# A nanobody against an archaeal Aha1-like domain

The target was the Activator of Hsp90 ATPase homologue 1/2-like C-terminal domain-containing protein from a Thermoplasmata archaeon.

Target sequence: MEVITIVQEIELAGSPSTVYEAYMDGAQHAEFTGMPAESDPREGGKMMAGGGYIHGTYTELVPGKRIVQTWHAADFPEGQDSRLELELEPTGTGTLLRMTHSGVPEDIRDEIDEGWKRHYWNLLARYLAGDVGN

The site combined helix, strand and loop residues, and the binder was a nanobody (VHH).

Starting binder sequence: QVQLQESGGGLVQPGGSLRLSCAASGFTLSTYSMRWYRQAPGEEREFVAFIRRKSGYTNYADSVKGRFTISRDNGKNTLYLQMNSLKPEDTAVYFCVAGDGFVPASWGQGTQVTVSS

Backbone model:
């Protein structure tokens, strides 16, 4: 059994606090992804996304800076969790989000990598940029 | 054009069984991971079952494990959900969903399942 690490970066509109809350608040998470989500935004708190397709537990939270959680999707073998780390840094006009997703089974790497791009970060970027037209 | 059409819903008593079908057209079903979702009255959409493209690996929501089975017939380009030991809380509109990656891209129209005595 081999696992790999996926690293992605994206520039986003809004402050690090705004980006942090968009992910951590269940209602905002649901709005930008277009799927039901729930979030208990505390260390040890649980999250659910994709209408139950994704679940995890927050393990380290630094408001506006860092989110670390366990992460499991139905794509994963039963009982196999991964580690998702989101780091937020201010830029001159917004926020740099760096994702490090480790413990991803290698045989589904491309599916998970593309899923993050198409169904999370691109959608989050549109949500944050289009808040007036929402 | 990609289309998904669910069928097989209906009214059933608690403890009963139904088999849902989802016919795919405009694409080859086995080249996409397929999913069933459901939406109960007044509730949000909820994940039910998953089958991976190619390998056929399956996974389920905890609430349906051991009772529901997802499968596909590549020769008929059709996805199935066998639902056994049905409970009133399984009452919902059931959707089949296609996607590449962990968020679905295409949804069917849905089929109603009602479990009541």
């Amino acid at each position: 059994m081999e696992v790999i690490t996926i690293v992605q970066e994206i520039e986003l509109a809004g402050s690090p606090s705004t980006v942090y809350e968009a992910y951590m608040d269940g209602a905002q998470h649901a709005e930008f992804t277009g799927m039901p989500a729930e979030s208990d935004p505390r260390e040890g708190g649980k999250m659910m996304a994709g209408g139950g397709y994704i679940h995890g537990t927050y393990t380290e939270l630094v408001p506006g800076k860092r989110i670390v959680q366990t992460w499991h999707a139905a794509d994963f073998p039963e009982g196999q969790d991964s580690r998702l780390e989101l780091e937020l840094e201010p830029t001159g006009t917004g926020t740099l989000l760096r994702m490090t997703h480790s413990g991803v089974p290698e045989d589904i790497r491309d599916e998970i990598d593309e899923g993050w791009k198409r169904h999370y970060w691109n959608l989050l970027a549109r949500y944050l940029a289009g808040d007036v037209g929402n | 054009q990609v289309q998904l059409q669910e069928s097989g819903g209906g009214l059933v008593q608690p403890g009963g069984s139904l088999r849902l079908s989802c016919a795919a057209s405009g694409f080859t079903l086995s080249t996409y991971s397929m999913r069933w979702y459901r939406q109960a009255p007044g509730e949000e959409r909820e994940f039910v079952a998953f089958i991976r493209r190619k390998s056929g690996y399956t996974n389920y929501a905890d609430s349906v494990k051991g009772r529901f089975t997802i499968s596909r017939d590549n020769g008929k380009n059709t996805l199935y959900l066998q639902m056994n030991s049905l409970k009133p809380e399984d009452t919902a509109v059931y959707f089949c969903v296609a996607g590449d990656g962990f968020v679905p891209a295409s949804w069917g129209q849905g089929t109603q399942v009602t479990v009541s005595s």

On the target, strands supplied Y53, I54 and W71, a helical stretch ran from E111 to Y120, and loops carried M35, P36, G50 to G52 and A74 to E78. Numbering is sequential along each chain and follows no antibody scheme.

Nothing here was measured: the structures and effects on binding were computed predictions, best read as plausible guesses. Each candidate was compared with its parent sequence, the best binder up to that point.

## The CDR1–CDR2 face and the CDR3 tip

The first candidate, R35S/F50Y/N59I, was predicted to diminish binding. In the parent, binder R35 hydrogen-bonded to target Y53, binder F50 lay against target Y53, A74 and D75, and binder N59 touched target A74. The candidate could not be placed reliably, leaving its contacts unknown.

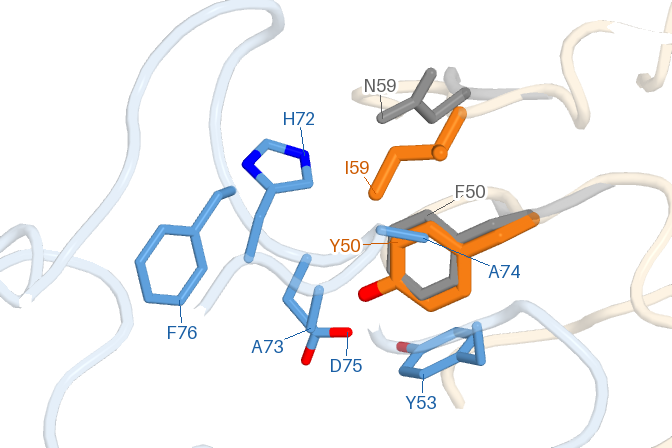
F50Y/N59I overlaid on the parent's pose, with old side chains in gray, new ones in orange and target residues, including Y53, A74 and D75, in blue. Here and below, any dashes link polar atoms that lie close in one sampled model; the text counts only contacts that most of the models share.

For R53A/G101R/F102L, the predicted effect was negative. Binder R53 had formed a salt bridge with target E111, which alanine cannot make, and binder F102 had nestled among target Y53, I54, W71, I112, G115, W116 and Y120. No dependable pose emerged, and the substitutions could not be judged separately.

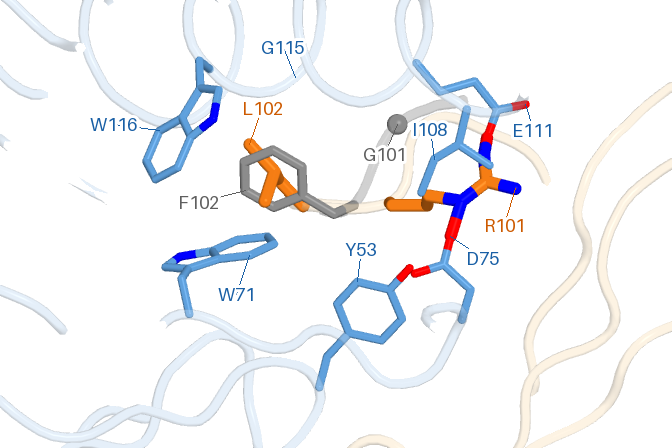
G101R/F102L with target Y53, W71, E111 and W116.

F102T alone was predicted to diminish binding. Its pose was uncertain, but a small, polar threonine probably could not replace a phenyl ring in that largely hydrophobic pocket.

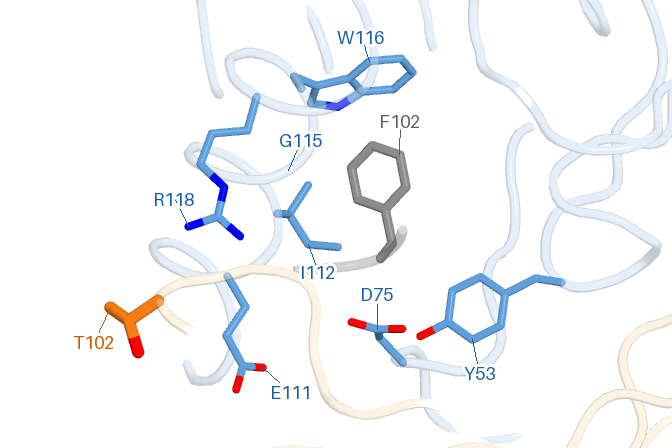
F102T overlaid on the parent's pose, near target Y53, I112, G115 and W116.

R35Y/F50H had a negative predicted effect. It replaced binder side chains that had both rested on target Y53. Without a trustworthy pose, the new contacts could not be assessed, and the starting sequence remained the parent.

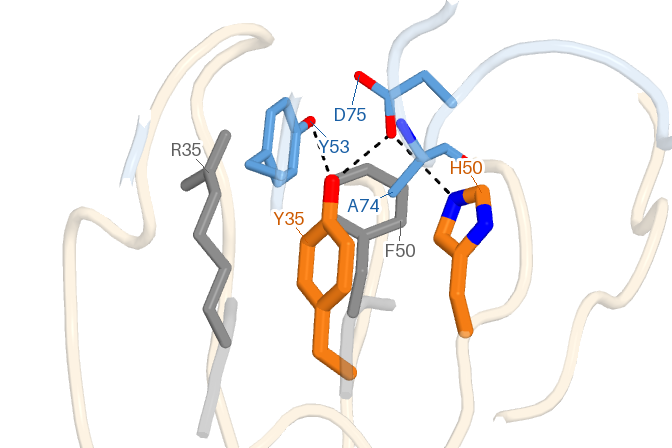
R35Y/F50H beside target Y53, A74 and D75.

## Around target Y53 and D75

F50L/V103L was predicted to boost binding greatly and became the parent sequence. Binder L50 kept the phenylalanine's partners, while binder L103 retained the packing and backbone hydrogen bond with target H119 and also reached target Y53. Elsewhere, binder P104 met target M35, and binder R35 lost its hydrogen bond to target Y53. Leucine's longer reach at 103 plausibly helped, although neither substitution was tried alone.

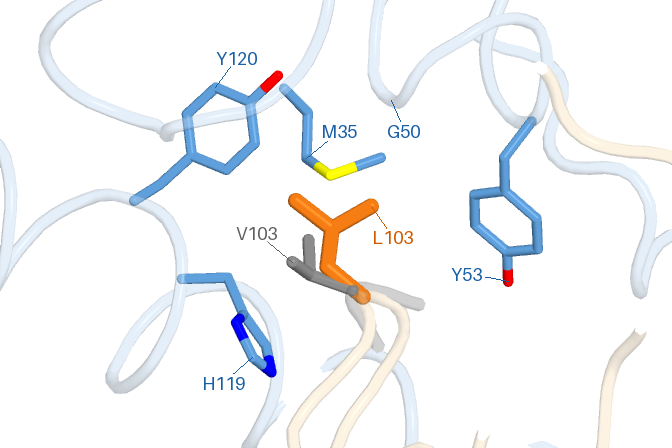
V103L among target M35, Y53, H119 and Y120.

The predicted effect of S33R/G101V was negative. Binder R33 formed salt bridges with target D75 and E111, and binder V101 gained packing and a backbone hydrogen bond with target Y53, where the old residues had only grazed the surface. However, binder R35 lost its salt bridge to target D75, and binder R53 its packing on target E111. The new residues may have competed with their neighbours for partners.

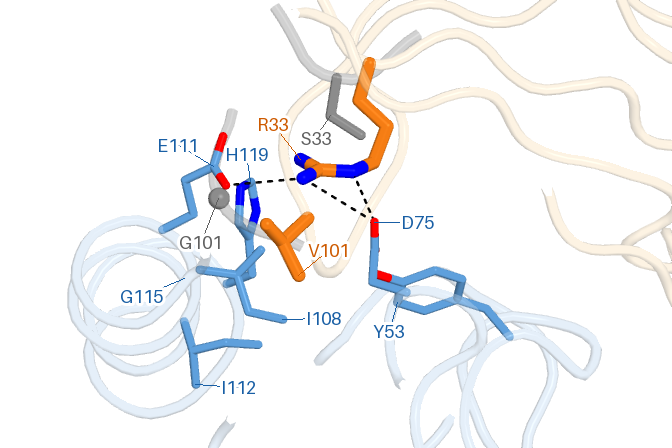
S33R/G101V with target Y53, D75 and E111.

R35I/L50I/A105L had a positive predicted effect, and all three substitutions were carried forward. Binder I35 gave up the salt bridge to target D75 but stayed against target Y53, binder I50 kept target Y53 and A74, and binder L105 only brushed the helix. Binder Y37 gained contact with target Y53, and binder D100 a hydrogen bond to target H119. A more hydrophobic surround may have suited the target's tyrosine.

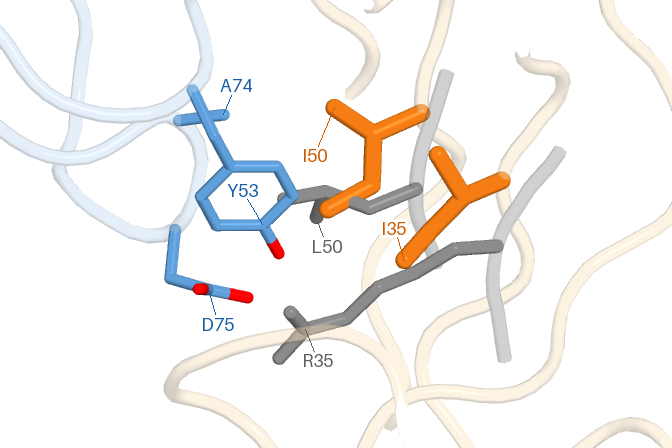
R35I/L50I beside target Y53, A74 and D75.

I35Y/I50V/N59H was predicted to diminish binding sharply. Binder Y35 reached target D75 as well as Y53, binder V50 traded target Y53 and A74 for D75, and binder H59 lay against target P77 and E78. Meanwhile, framework residues Y37 and F47 lost their hydrogen bonds to the target backbone at G50 and G51, suggesting that the nanobody had shifted.

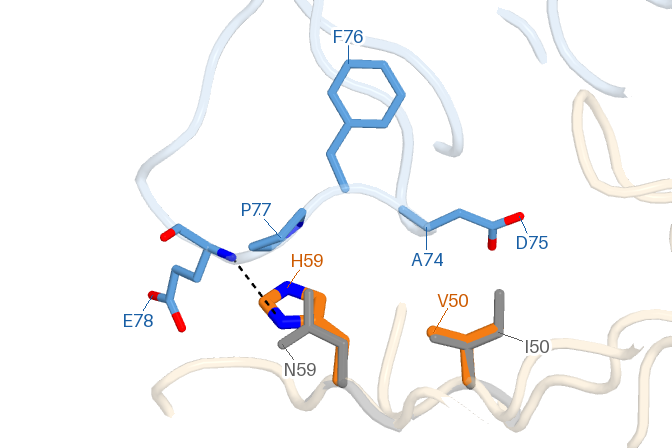
I50V/N59H near target D75, P77 and E78, with the parent overlaid on the new pose.

## CDR2 and CDR3 along the acidic loop and helix

With S33R/F102Y, the predicted effect was strongly negative. Binder R33 replaced serine's hydrogen bond to target D75 with a salt bridge, but binder Y102 lay outside the phenylalanine's pocket, only skimming target R118. Binder I35, Y37 and L103 all lost their packing against target Y53. The added hydroxyl may have been hard to bury, though S33R could also have contributed.

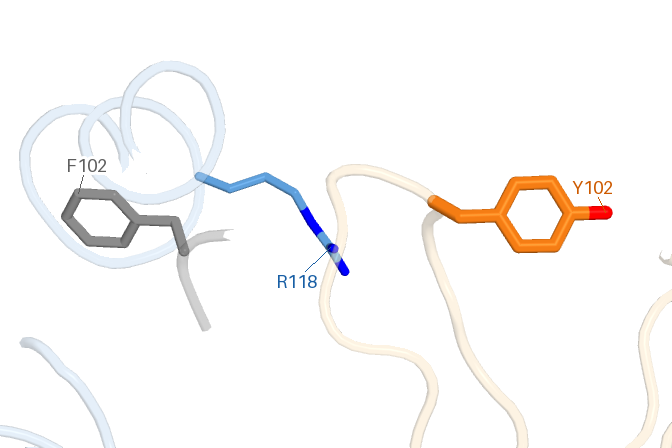
F102Y near target R118, with the parent overlaid on the new pose.

R52Y was predicted to diminish binding greatly. Binder R52 had hydrogen-bonded to the backbone of target D75 and F76, and the candidate had no reliable pose. A rigid, bulky ring perhaps fitted poorly where a flexible arginine had been accommodated.

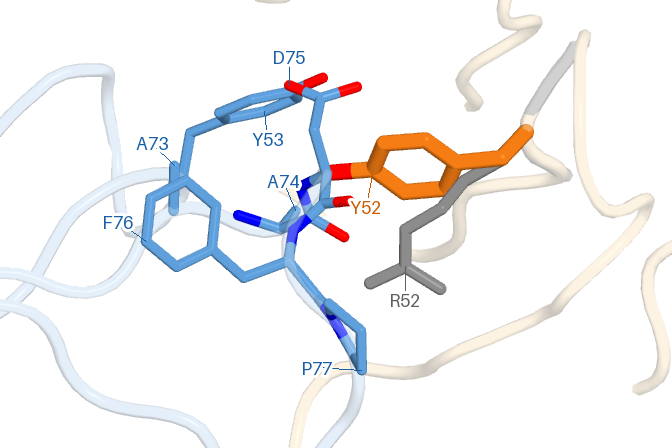
R52Y overlaid on the parent's pose, beside target A74, D75 and F76.

R53W/G101N had a large negative predicted effect. Binder W53 lost arginine's salt bridge and made little contact with target E111, against which binder N101 now rested. Either the missing charge or the added bulk at 101 could have been responsible.

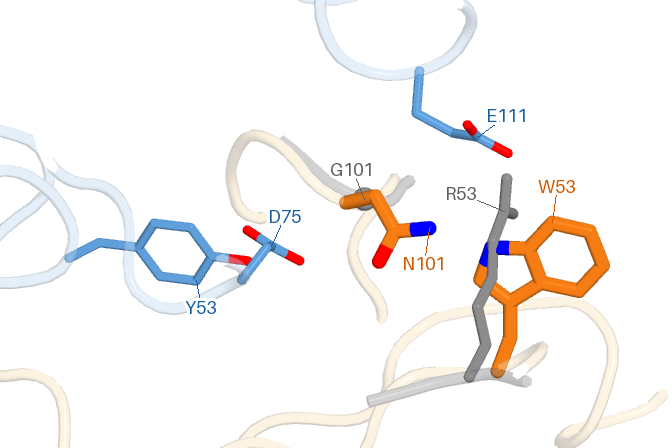
R53W/G101N with target Y53, D75 and E111.

The isomeric substitution L103I was predicted to diminish binding. Binder I103 kept target H119 but exchanged target Y53 and I54 for M35, while binder Y37 and W107 lost their hold on that methionine. Branching nearer the backbone apparently directed the side chain to a less useful spot.

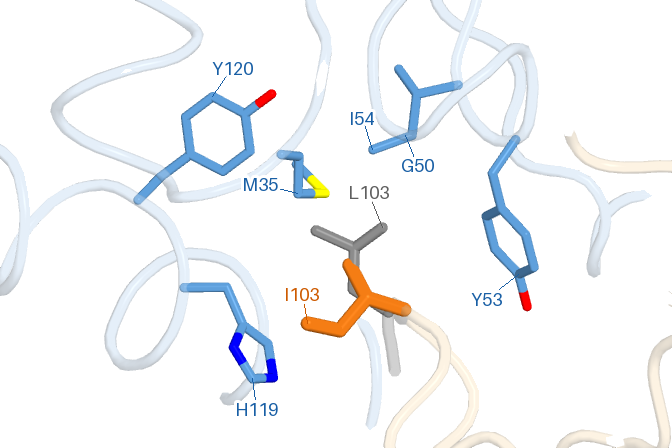
L103I among target M35, Y53, I54 and H119.

For R52L/D100L/G101A, the predicted effect was strongly negative. Leucines could reproduce neither binder R52's hydrogen bonds to the target loop nor binder D100's salt bridge to target R118 and hydrogen bond to target H119. The pose was too uncertain to show which change mattered.

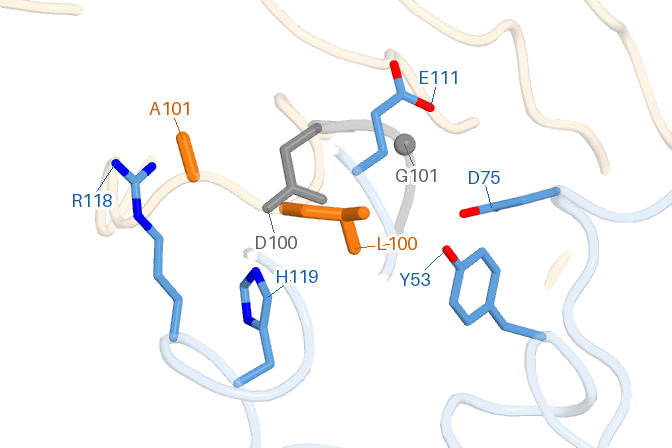
D100L/G101A near target E111, R118 and H119.

On its own, G101V was predicted to diminish binding severely. Where glycine had hardly met the target, binder V101 packed against target D75, E111 and I112 and made a backbone hydrogen bond to target Y53. Yet binder Y37, E44 and L103 lost their packing with target M35, P36 and Y53, respectively. The side chain probably acted as a wedge, gaining local contacts at the expense of the wider fit.

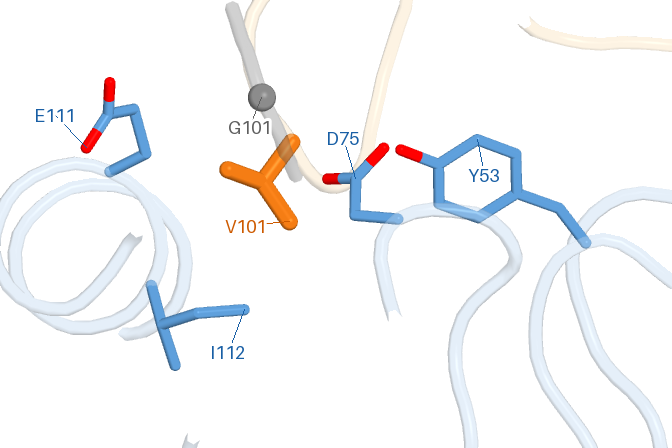
G101V with target Y53, D75, E111 and I112.

The predicted effect of R53H/L103I was negative. Binder H53 held target E111 by a hydrogen bond in place of the salt bridge, and binder I103 again left target Y53 and I54 for M35. Because L103I had been unfavorable alone, the histidine's share remained unclear.

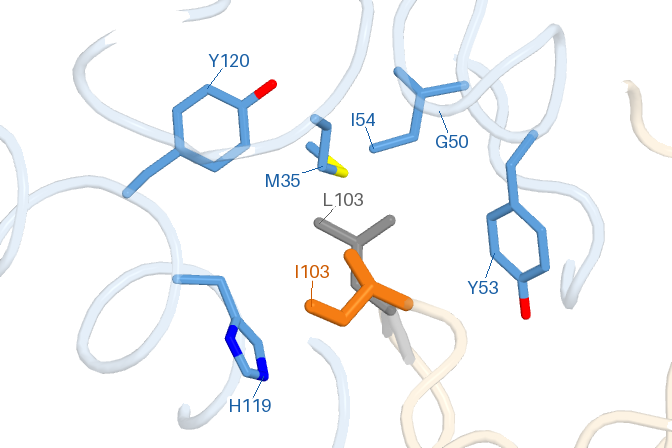
L103I beside target M35, Y53, I54 and Y120.

R52S was predicted to boost binding and was kept. Binder S52 gave up arginine's hydrogen bonds to the backbone of target D75 and F76 and only grazed D75, while binder P104 gained contact with target Y53. These contacts did not readily explain the gain, although a small side chain may have eased crowding beside the loop.

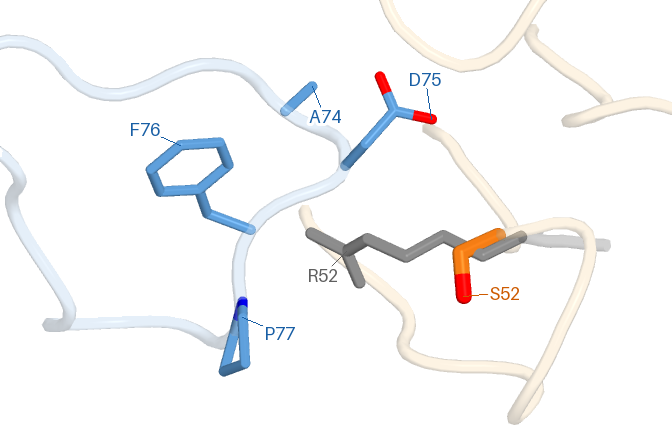
R52S beside target A74, D75, F76 and P77.

## The whole interface

The best design carried R35I/F50I/R52S/V103L/A105L. It was predicted to bind far better than the starting nanobody, and its interface was modelled with confidence.

Final binder sequence: QVQLQESGGGLVQPGGSLRLSCAASGFTLSTYSMIWYRQAPGEEREFVAIISRKSGYTNYADSVKGRFTISRDNGKNTLYLQMNSLKPEDTAVYFCVAGDGFLPLSWGQGTQVTVSS

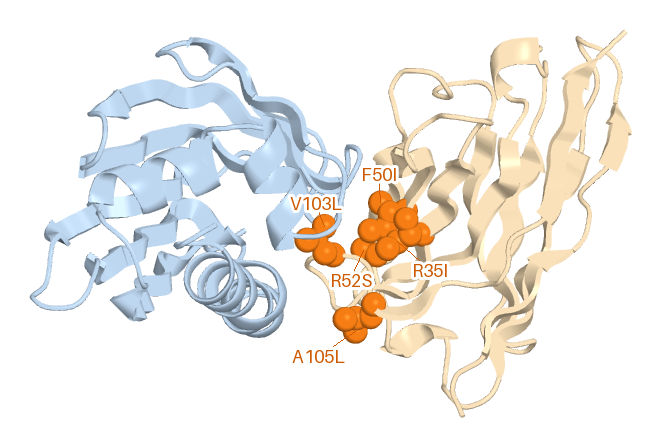
The final complex, with the target in pale blue, the binder in pale orange and side chains that differ from the start as orange spheres.

The predictions favored a hydrophobic surround for target Y53, built from binder I35, Y37, F47, I50, L103 and P104. Aliphatic residues at binder positions 35 and 50 fared well, though only tested in combinations, and leucine outperformed isoleucine at 103. Binder F102 filled the pocket lined by target W71, I112, W116 and Y120, and every candidate that replaced it fared worse.

Around this core, the favored design paired binder R53, K65 and D100 with the oppositely charged target E111, E78 and R118, respectively. It also kept hydrogen bonds from binder Y37 and F47 to the target backbone at G50 and G51, and from binder S33 to target D75.

The predictions also favored small residues at certain binder positions: glycine at 101 and serine at 52. They argued against valine at 101 and tyrosine at 52 and, less directly, against arginine at 33 and tyrosine at 35. Added local contacts tended to be a poor trade when they disturbed the packing around target Y53 or the framework's grip on the neighbouring loops.